The target is a BadM/Rrf2 family transcriptional regulator from Paenibacillus aquistagni.

Target sequence: MQLQITTDYAVRIMRYLLQHKHQLSTAKDMSVELGITYQYFMKVIRRLRKAKLVQSVQGCDGGYRAHPDAAHVTLYQIVEVMEGPLRINRCLEDDCFCNLNATATCDVRRIFAGLQKDLIAKLDAIRIADIGS

Starting binder: GLSMKEKKQIVKKLIVKAKYINMPENIIDFYLEILNDENLDEDDIWELRKSIKDQIEMFEESKKRIMSQ

Predicted starting complex, target first:
Amino acid sequence: MQLQITTDYAVRIMRYLLQHKHQLSTAKDMSVELGITYQYFMKVIRRLRKAKLVQSVQGCDGGYRAHPDAAHVTLYQIVEVMEGPLRINRCLEDDCFCNLNATATCDVRRIFAGLQKDLIAKLDAIRIADIGS
Amino acid sequence: GLSMKEKKQIVKKLIVKAKYINMPENIIDFYLEILNDENLDEDDIWELRKSIKDQIEMFEESKKRIMSQ
């Protein structure tokens, strides 16, 4: 499993905005501070805004801030926005479940389902605002 | 105020300027992809206008430095 580079950028942006939650931050300043090109920044910030994790404020002095409801956003929530629901063994889950009748259960699938649940729980326990404090 | 159609036209004019100064086509295509998204909203328009203006300024500034060397 390898997360996309845009997921790393999303974490950087959210952490930055949560650290500066009482002011607006511009795309220009964040691009420079976070080492993200404008094209990648626009791609990521738009996803975060559509997911209601970020607000844009229009106008000549406009910019971005963390959405008020995103103060407690977790690392898993960012991963889910950028990657969709996390799956550690998509092929095994599909083959095991689809290839067995309804009364059979794949013990290997249960092991991986347990590991996936634990990974999600660990990621969901990490609040973006707490990273690096 | 301005309709969404009128706001799109303002963005299209900025894209024409971006093409005229030879901004890379992959960047132009990215802006057009957003502009043509069926879920386009008012924040998208503001973001497009701001980003395209910033990119035009950066591209023109780079040209000035090269020409002045």

All structures and outcomes here come from model predictions rather than experiments.

## Design 1: V11I+L40I+E47M

Introduce V11I+L40I+E47M and predicted binding improves. In the binder's third helix, E47 lies against target M42, R49 and Y64 and forms a salt bridge with R49. Methionine gives up that bridge and rests on target M42 and R46, where a flexible, nonpolar chain may fit well. I11, in the first helix, stays off the target, while loop residue I40 only grazes target R46. The gain cannot be assigned to any one change, and all three enter the new parent.

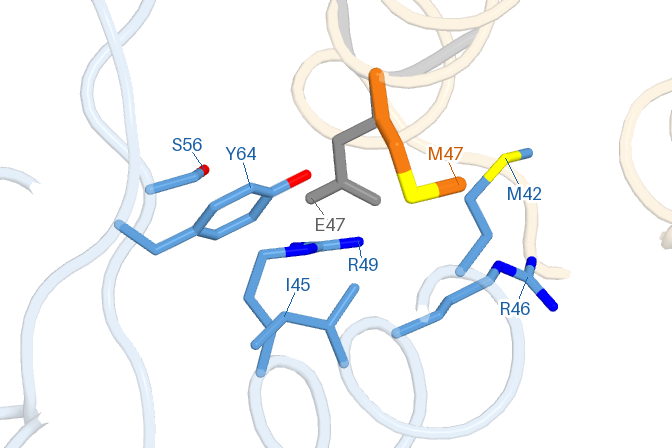
E47M near target M42, R46, R49 and Y64, with the old side chain gray, the new one orange and target residues blue. Throughout, dashed lines are the polar contacts of just the one model drawn; the discussion ignores those that don't recur across predictions.

## Design 2: K50Q

After K50Q, predicted affinity is about the same. The binder's third-helix lysine only brushes target C60, and glutamine makes no lasting contact. A hydrogen bond from binder N26 to target Q39 also disappears, suggesting that neither interaction matters much. The parent stays.

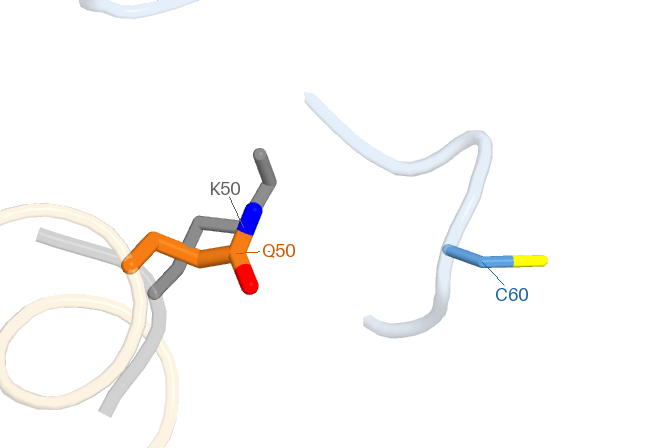
K50Q beside target C60.

## Design 3: F30H+Y31F+W46F

For F30H+Y31F+W46F, we'd expect binding to be far weaker than the parent's. Binder W46, in the third helix, covers target S56, Q58, G62, G63 and Y64 and hydrogen-bonds to the backbone of G59. Phenylalanine is smaller and has no ring NH to donate, and it touches only Q58 and G59.

In the second helix, H30 keeps target Q39 but loses M42 and K43, and F31 loses M42 as well. Binder M47 shifts from target M42 toward S56 and Y64. Thinner packing on both patches probably explains the drop, though their shares are unknown. The changes are discarded.

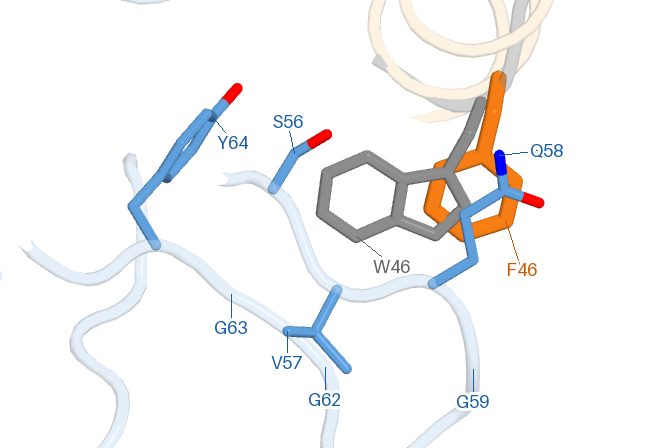
W46F against target S56, Q58, G59, G62, G63 and Y64.

## Design 4: N26Q

I'd call N26Q neutral for predicted binding. The longer amide in the binder's second helix loses the hydrogen bond to target Q39 and hardly reaches that residue. As in design 2, the bond looks dispensable. The parent keeps N26.

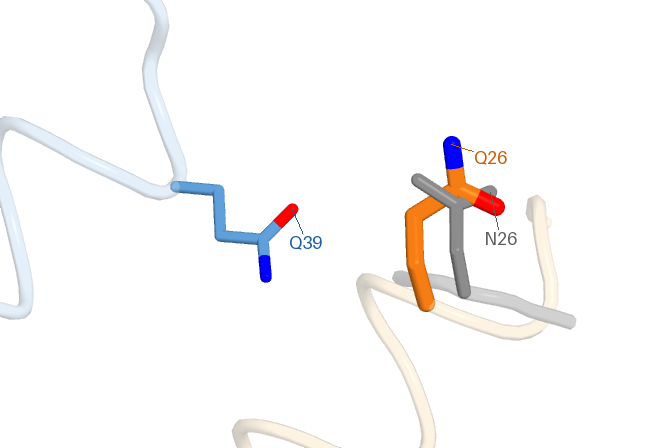
N26Q beside target Q39.

## Design 5: Y31G

With Y31G, the binder is predicted to grip the target better. The second-helix tyrosine rests on target M42, whereas glycine makes no steady contact and usually destabilizes a helix.

The benefit may come from neighbors settling differently once the ring is gone. Binder F30 moves from target Q39 to R46, and binder M47 gains target R49. Meanwhile, binder N26 trades its hydrogen bond with target Q39 for packing, and binder D44 stops packing against target R46. This design becomes the parent.

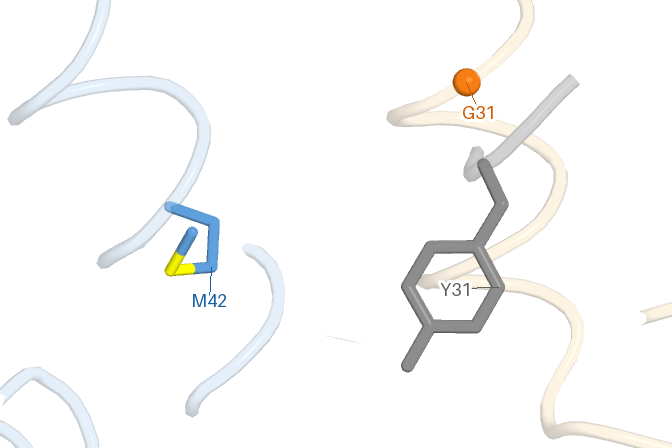
Y31G beside target M42.

## Design 6: K17I+W46Y+M47E

Introduce K17I+W46Y+M47E and predicted binding falls sharply. Binder Y46 preserves the hydrogen bond to the target's G59 backbone, but of tryptophan's broad footprint it retains only Q58. Binder E47 restores the salt bridge to target R49 and hydrogen-bonds to Y64, while losing R46. Binder E33 gains a bridge to target R47, and position 17 in the first helix remains off the interface.

The added polar contacts do not rescue the design. Lost tryptophan packing is a plausible cause, as in design 3, but neither design isolates it. The parent stays.

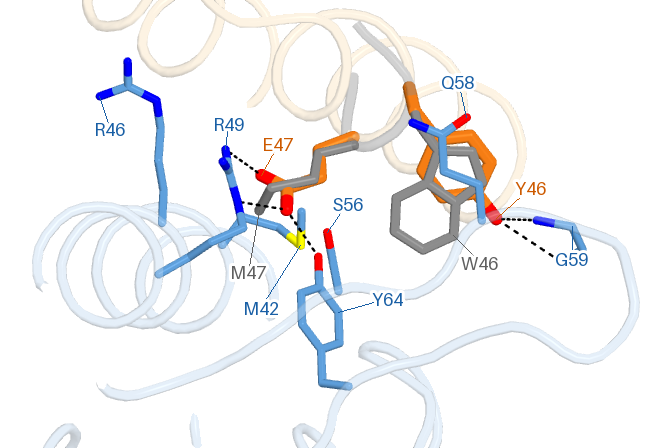
M47E and W46Y near target M42, R46, R49, S56, Q58, G59 and Y64.

## Design 7: S51A

After S51A, computed affinity is essentially unchanged. Both small residues in the binder's third helix sit against target Y38, so the serine hydroxyl seems to add little. The change is not carried forward.

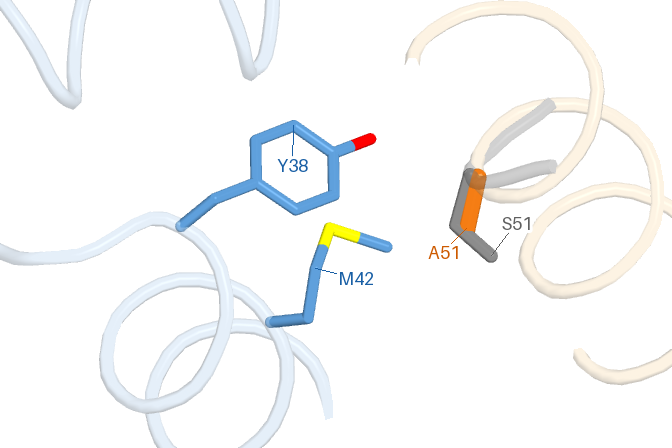
S51A near target Y38 and M42.

## Design 8: K13E

For K13E, we'd expect binding on par with the parent's. Neither side chain at this first-helix position engages the target, which probably explains why reversing the charge is tolerated. The parent keeps K13.

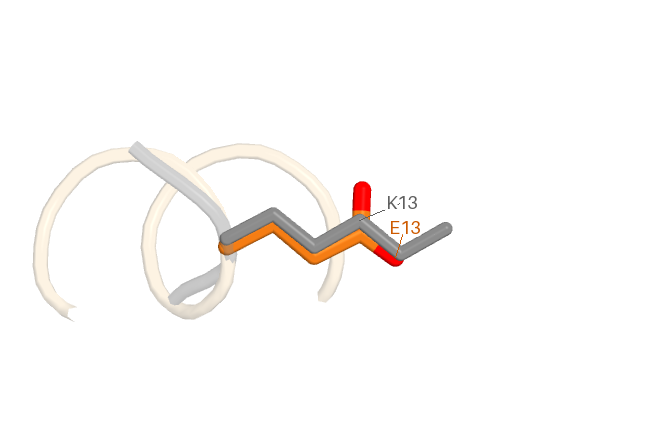
K13E, with no target residue close enough to draw.

## Design 9: E33D+D37W+D44E

I'd call E33D+D37W+D44E a heavy loss for predicted binding. Binder D44, in the third helix, forms salt bridges with target R46, R49 and K50, but the longer glutamate holds only R46. In the loop, W37 still lies against target R46 but cannot pair with its charge. The shorter D33 loses the second helix's light touch from that position on target K43 and R46.

Binder F30 also loses target K43, I34 loses target R46, and D41 loses its bridge to target K50. This basic patch seems to need well-placed carboxylates, although no single change can be blamed. None is kept.

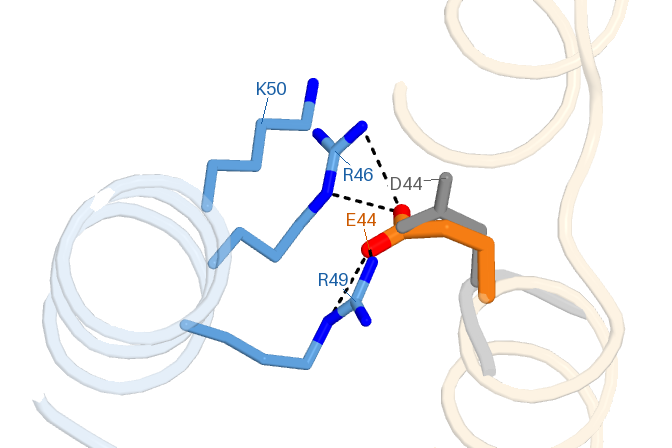
D44E facing target R46, R49 and K50.

## Design 10: N39D

With N39D, the modelled grip is about the same. This binder loop residue keeps its backbone hydrogen bond to target K50 and adds a salt bridge to it. Binder D41 and D44 already pair with that lysine, so another acid may have little to offer. The parent stays.

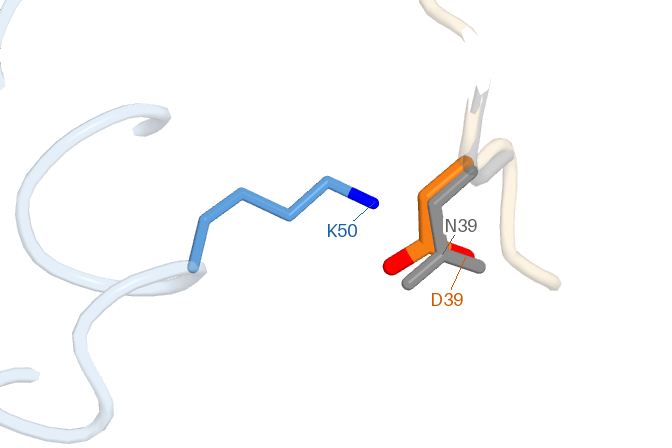
N39D beside target K50.

## Design 11: M47S

Introduce M47S and predicted binding declines. The binder's methionine now spans target M42, R46, R49 and Y64, while serine only skims M42 and Y64. Binder F30 also loses target K43, and binder E57 loses its bridge to target K28. This single change suggests that position 47 needs enough length to fill its site, though it does not rank methionine against glutamate. M47 is retained.

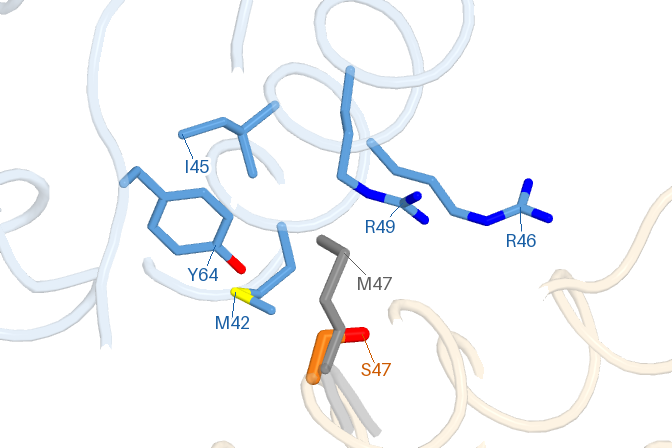
M47S among target M42, I45, R46, R49 and Y64.

## Design 12: E33P

After E33P, predicted affinity is lower. Binder E33 only brushes target K43 and R46, so its direct contacts explain little. Proline lacks a backbone NH and may distort the second helix, besides removing an acid near basic residues.

The shifted contacts fit that reading: binder F30 and M47 leave target R46, and binder N26 leaves target Q39. New packing of binder F30, D44 and Q55 on target Q39, R46 and Y38, respectively, does not compensate. The parent stays.

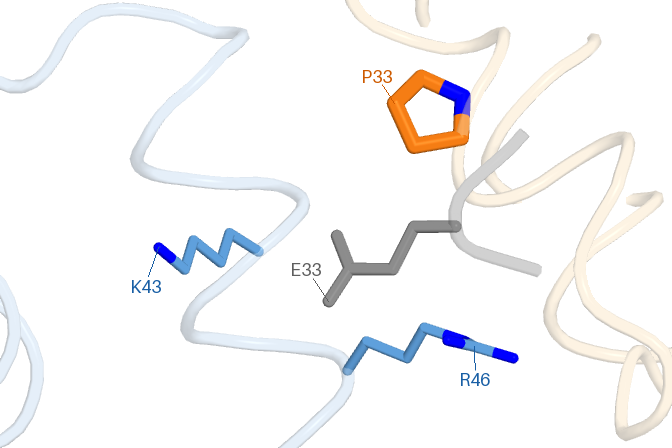
E33P near target K43 and R46.

## Design 13: L48F

For L48F, we'd expect stronger binding than the parent's. Neither residue at this third-helix position makes steady contact with the target, so the contacts do not explain the gain. The larger ring might support the binder's own fold, but that is conjecture. This design becomes the parent.

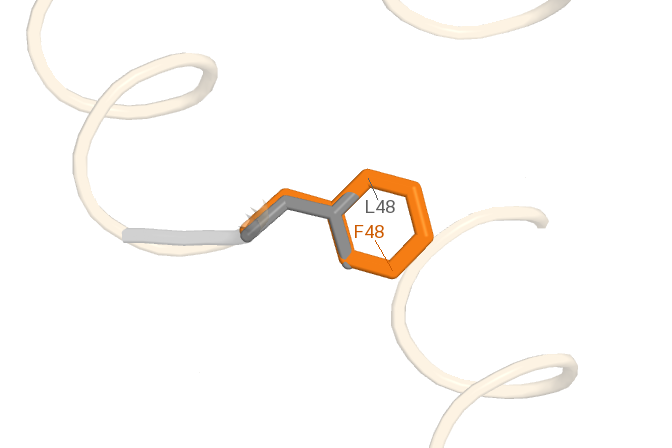
L48F, with no target residue near enough to show.

## Design 14: E42K

I'd call E42K neutral for predicted binding. Both side chains, early in the binder's third helix, just graze target Q58. Charge appears to matter little at this edge of the interface, and the parent keeps E42.

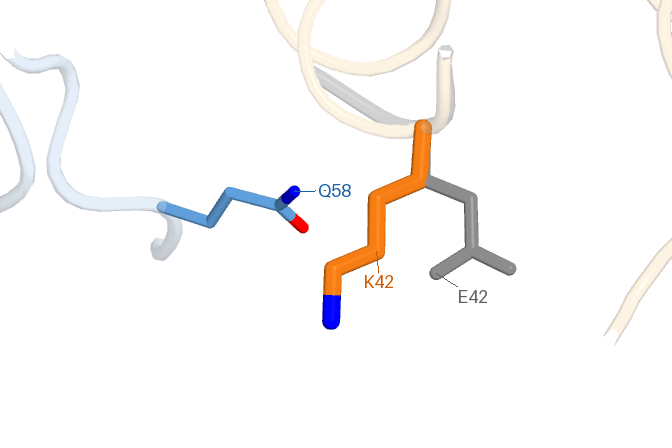
E42K beside target Q58.

## Design 15: E42L+D44A+D54E

With E42L+D44A+D54E, the binder is predicted to grip the target much worse. Binder A44 loses the salt bridges to target R46, R49 and K50 and scarcely reaches R49. Binder N39 and D41 also lose their bonds to target K50, and binder F30 leaves target K43.

The other changes look milder. Binder L42 still grazes target Q58, while E54 keeps its contacts with target K28 and Y38 and adds a hydrogen bond to the K28 backbone. Binder E33 gains a bridge to target R46, and Q55 settles on target Y38. Losing D44 is the likeliest cause, consistent with design 9, but it is never changed alone. The parent stays.

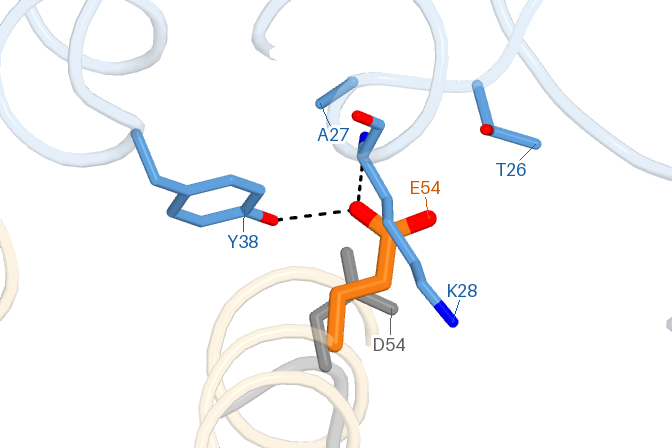
D54E near target T26, A27, K28 and Y38.

## Design 16: E57Q

Introduce E57Q and predicted binding does not shift appreciably. The binder's third-helix glutamate forms a salt bridge with target K28, which glutamine reduces to a glancing contact. The bridge may be too peripheral to contribute much. The change is not kept.

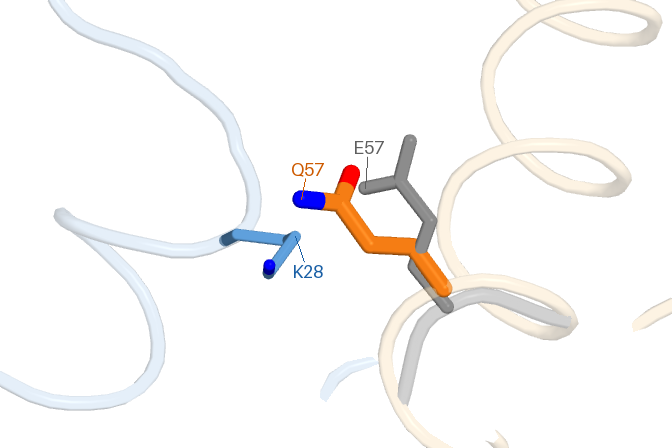
E57Q beside target K28.

## What the predictions favor

The best design overall is design 13, which carries V11I, Y31G, L40I, E47M and L48F. It is predicted to bind far better than the starting binder, with a confidently modelled interface.

Final binder: GLSMKEKKQIIKKLIVKAKYINMPENIIDFGLEILNDENIDEDDIWMFRKSIKDQIEMFEESKKRIMSQ

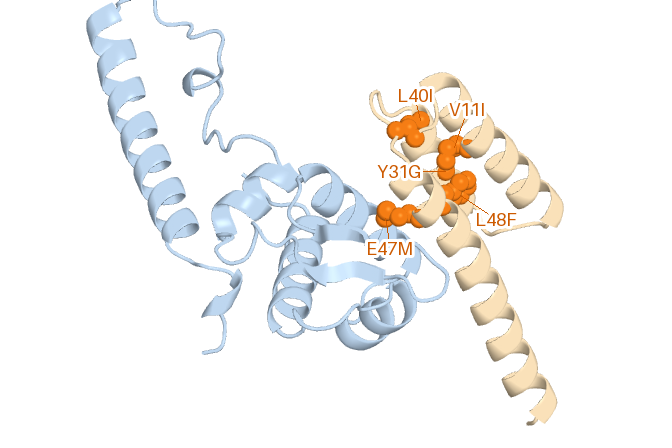
The final complex, with the target pale blue, the binder pale orange and side chains that differ from the start as orange spheres.

The predictions favor broad packing in the middle of the interface. Binder W46 covers target S56, Q58, G62 and Y64 while bonding to the G59 backbone. A long side chain at binder 47, here methionine, spans target M42, R46, R49 and Y64, and binder F30 covers target M42, K43 and R46. Glycine at binder 31 is preferred to tyrosine, and phenylalanine at 48 to leucine, although neither makes steady target contact.

They also favor keeping the acids that face target R46, R49 and K50: binder D37, D41, D43 and especially D44. The evidence for D37, D44, F30 and W46 comes from combined changes, and D41 and D43 are untested. At the other end, binder S51, D54 and M58 meet target Y38, and alanine serves as well as serine at 51.

The changes to avoid, on these predictions, are serine at binder 47 and proline at 33, and probably smaller rings at 30 and 46 or the loss of aspartate at 37 and 44. The substitutions tried alone at binder 13, 26, 39, 42, 50 and 57 make little difference to predicted binding, even when they add or remove a salt bridge.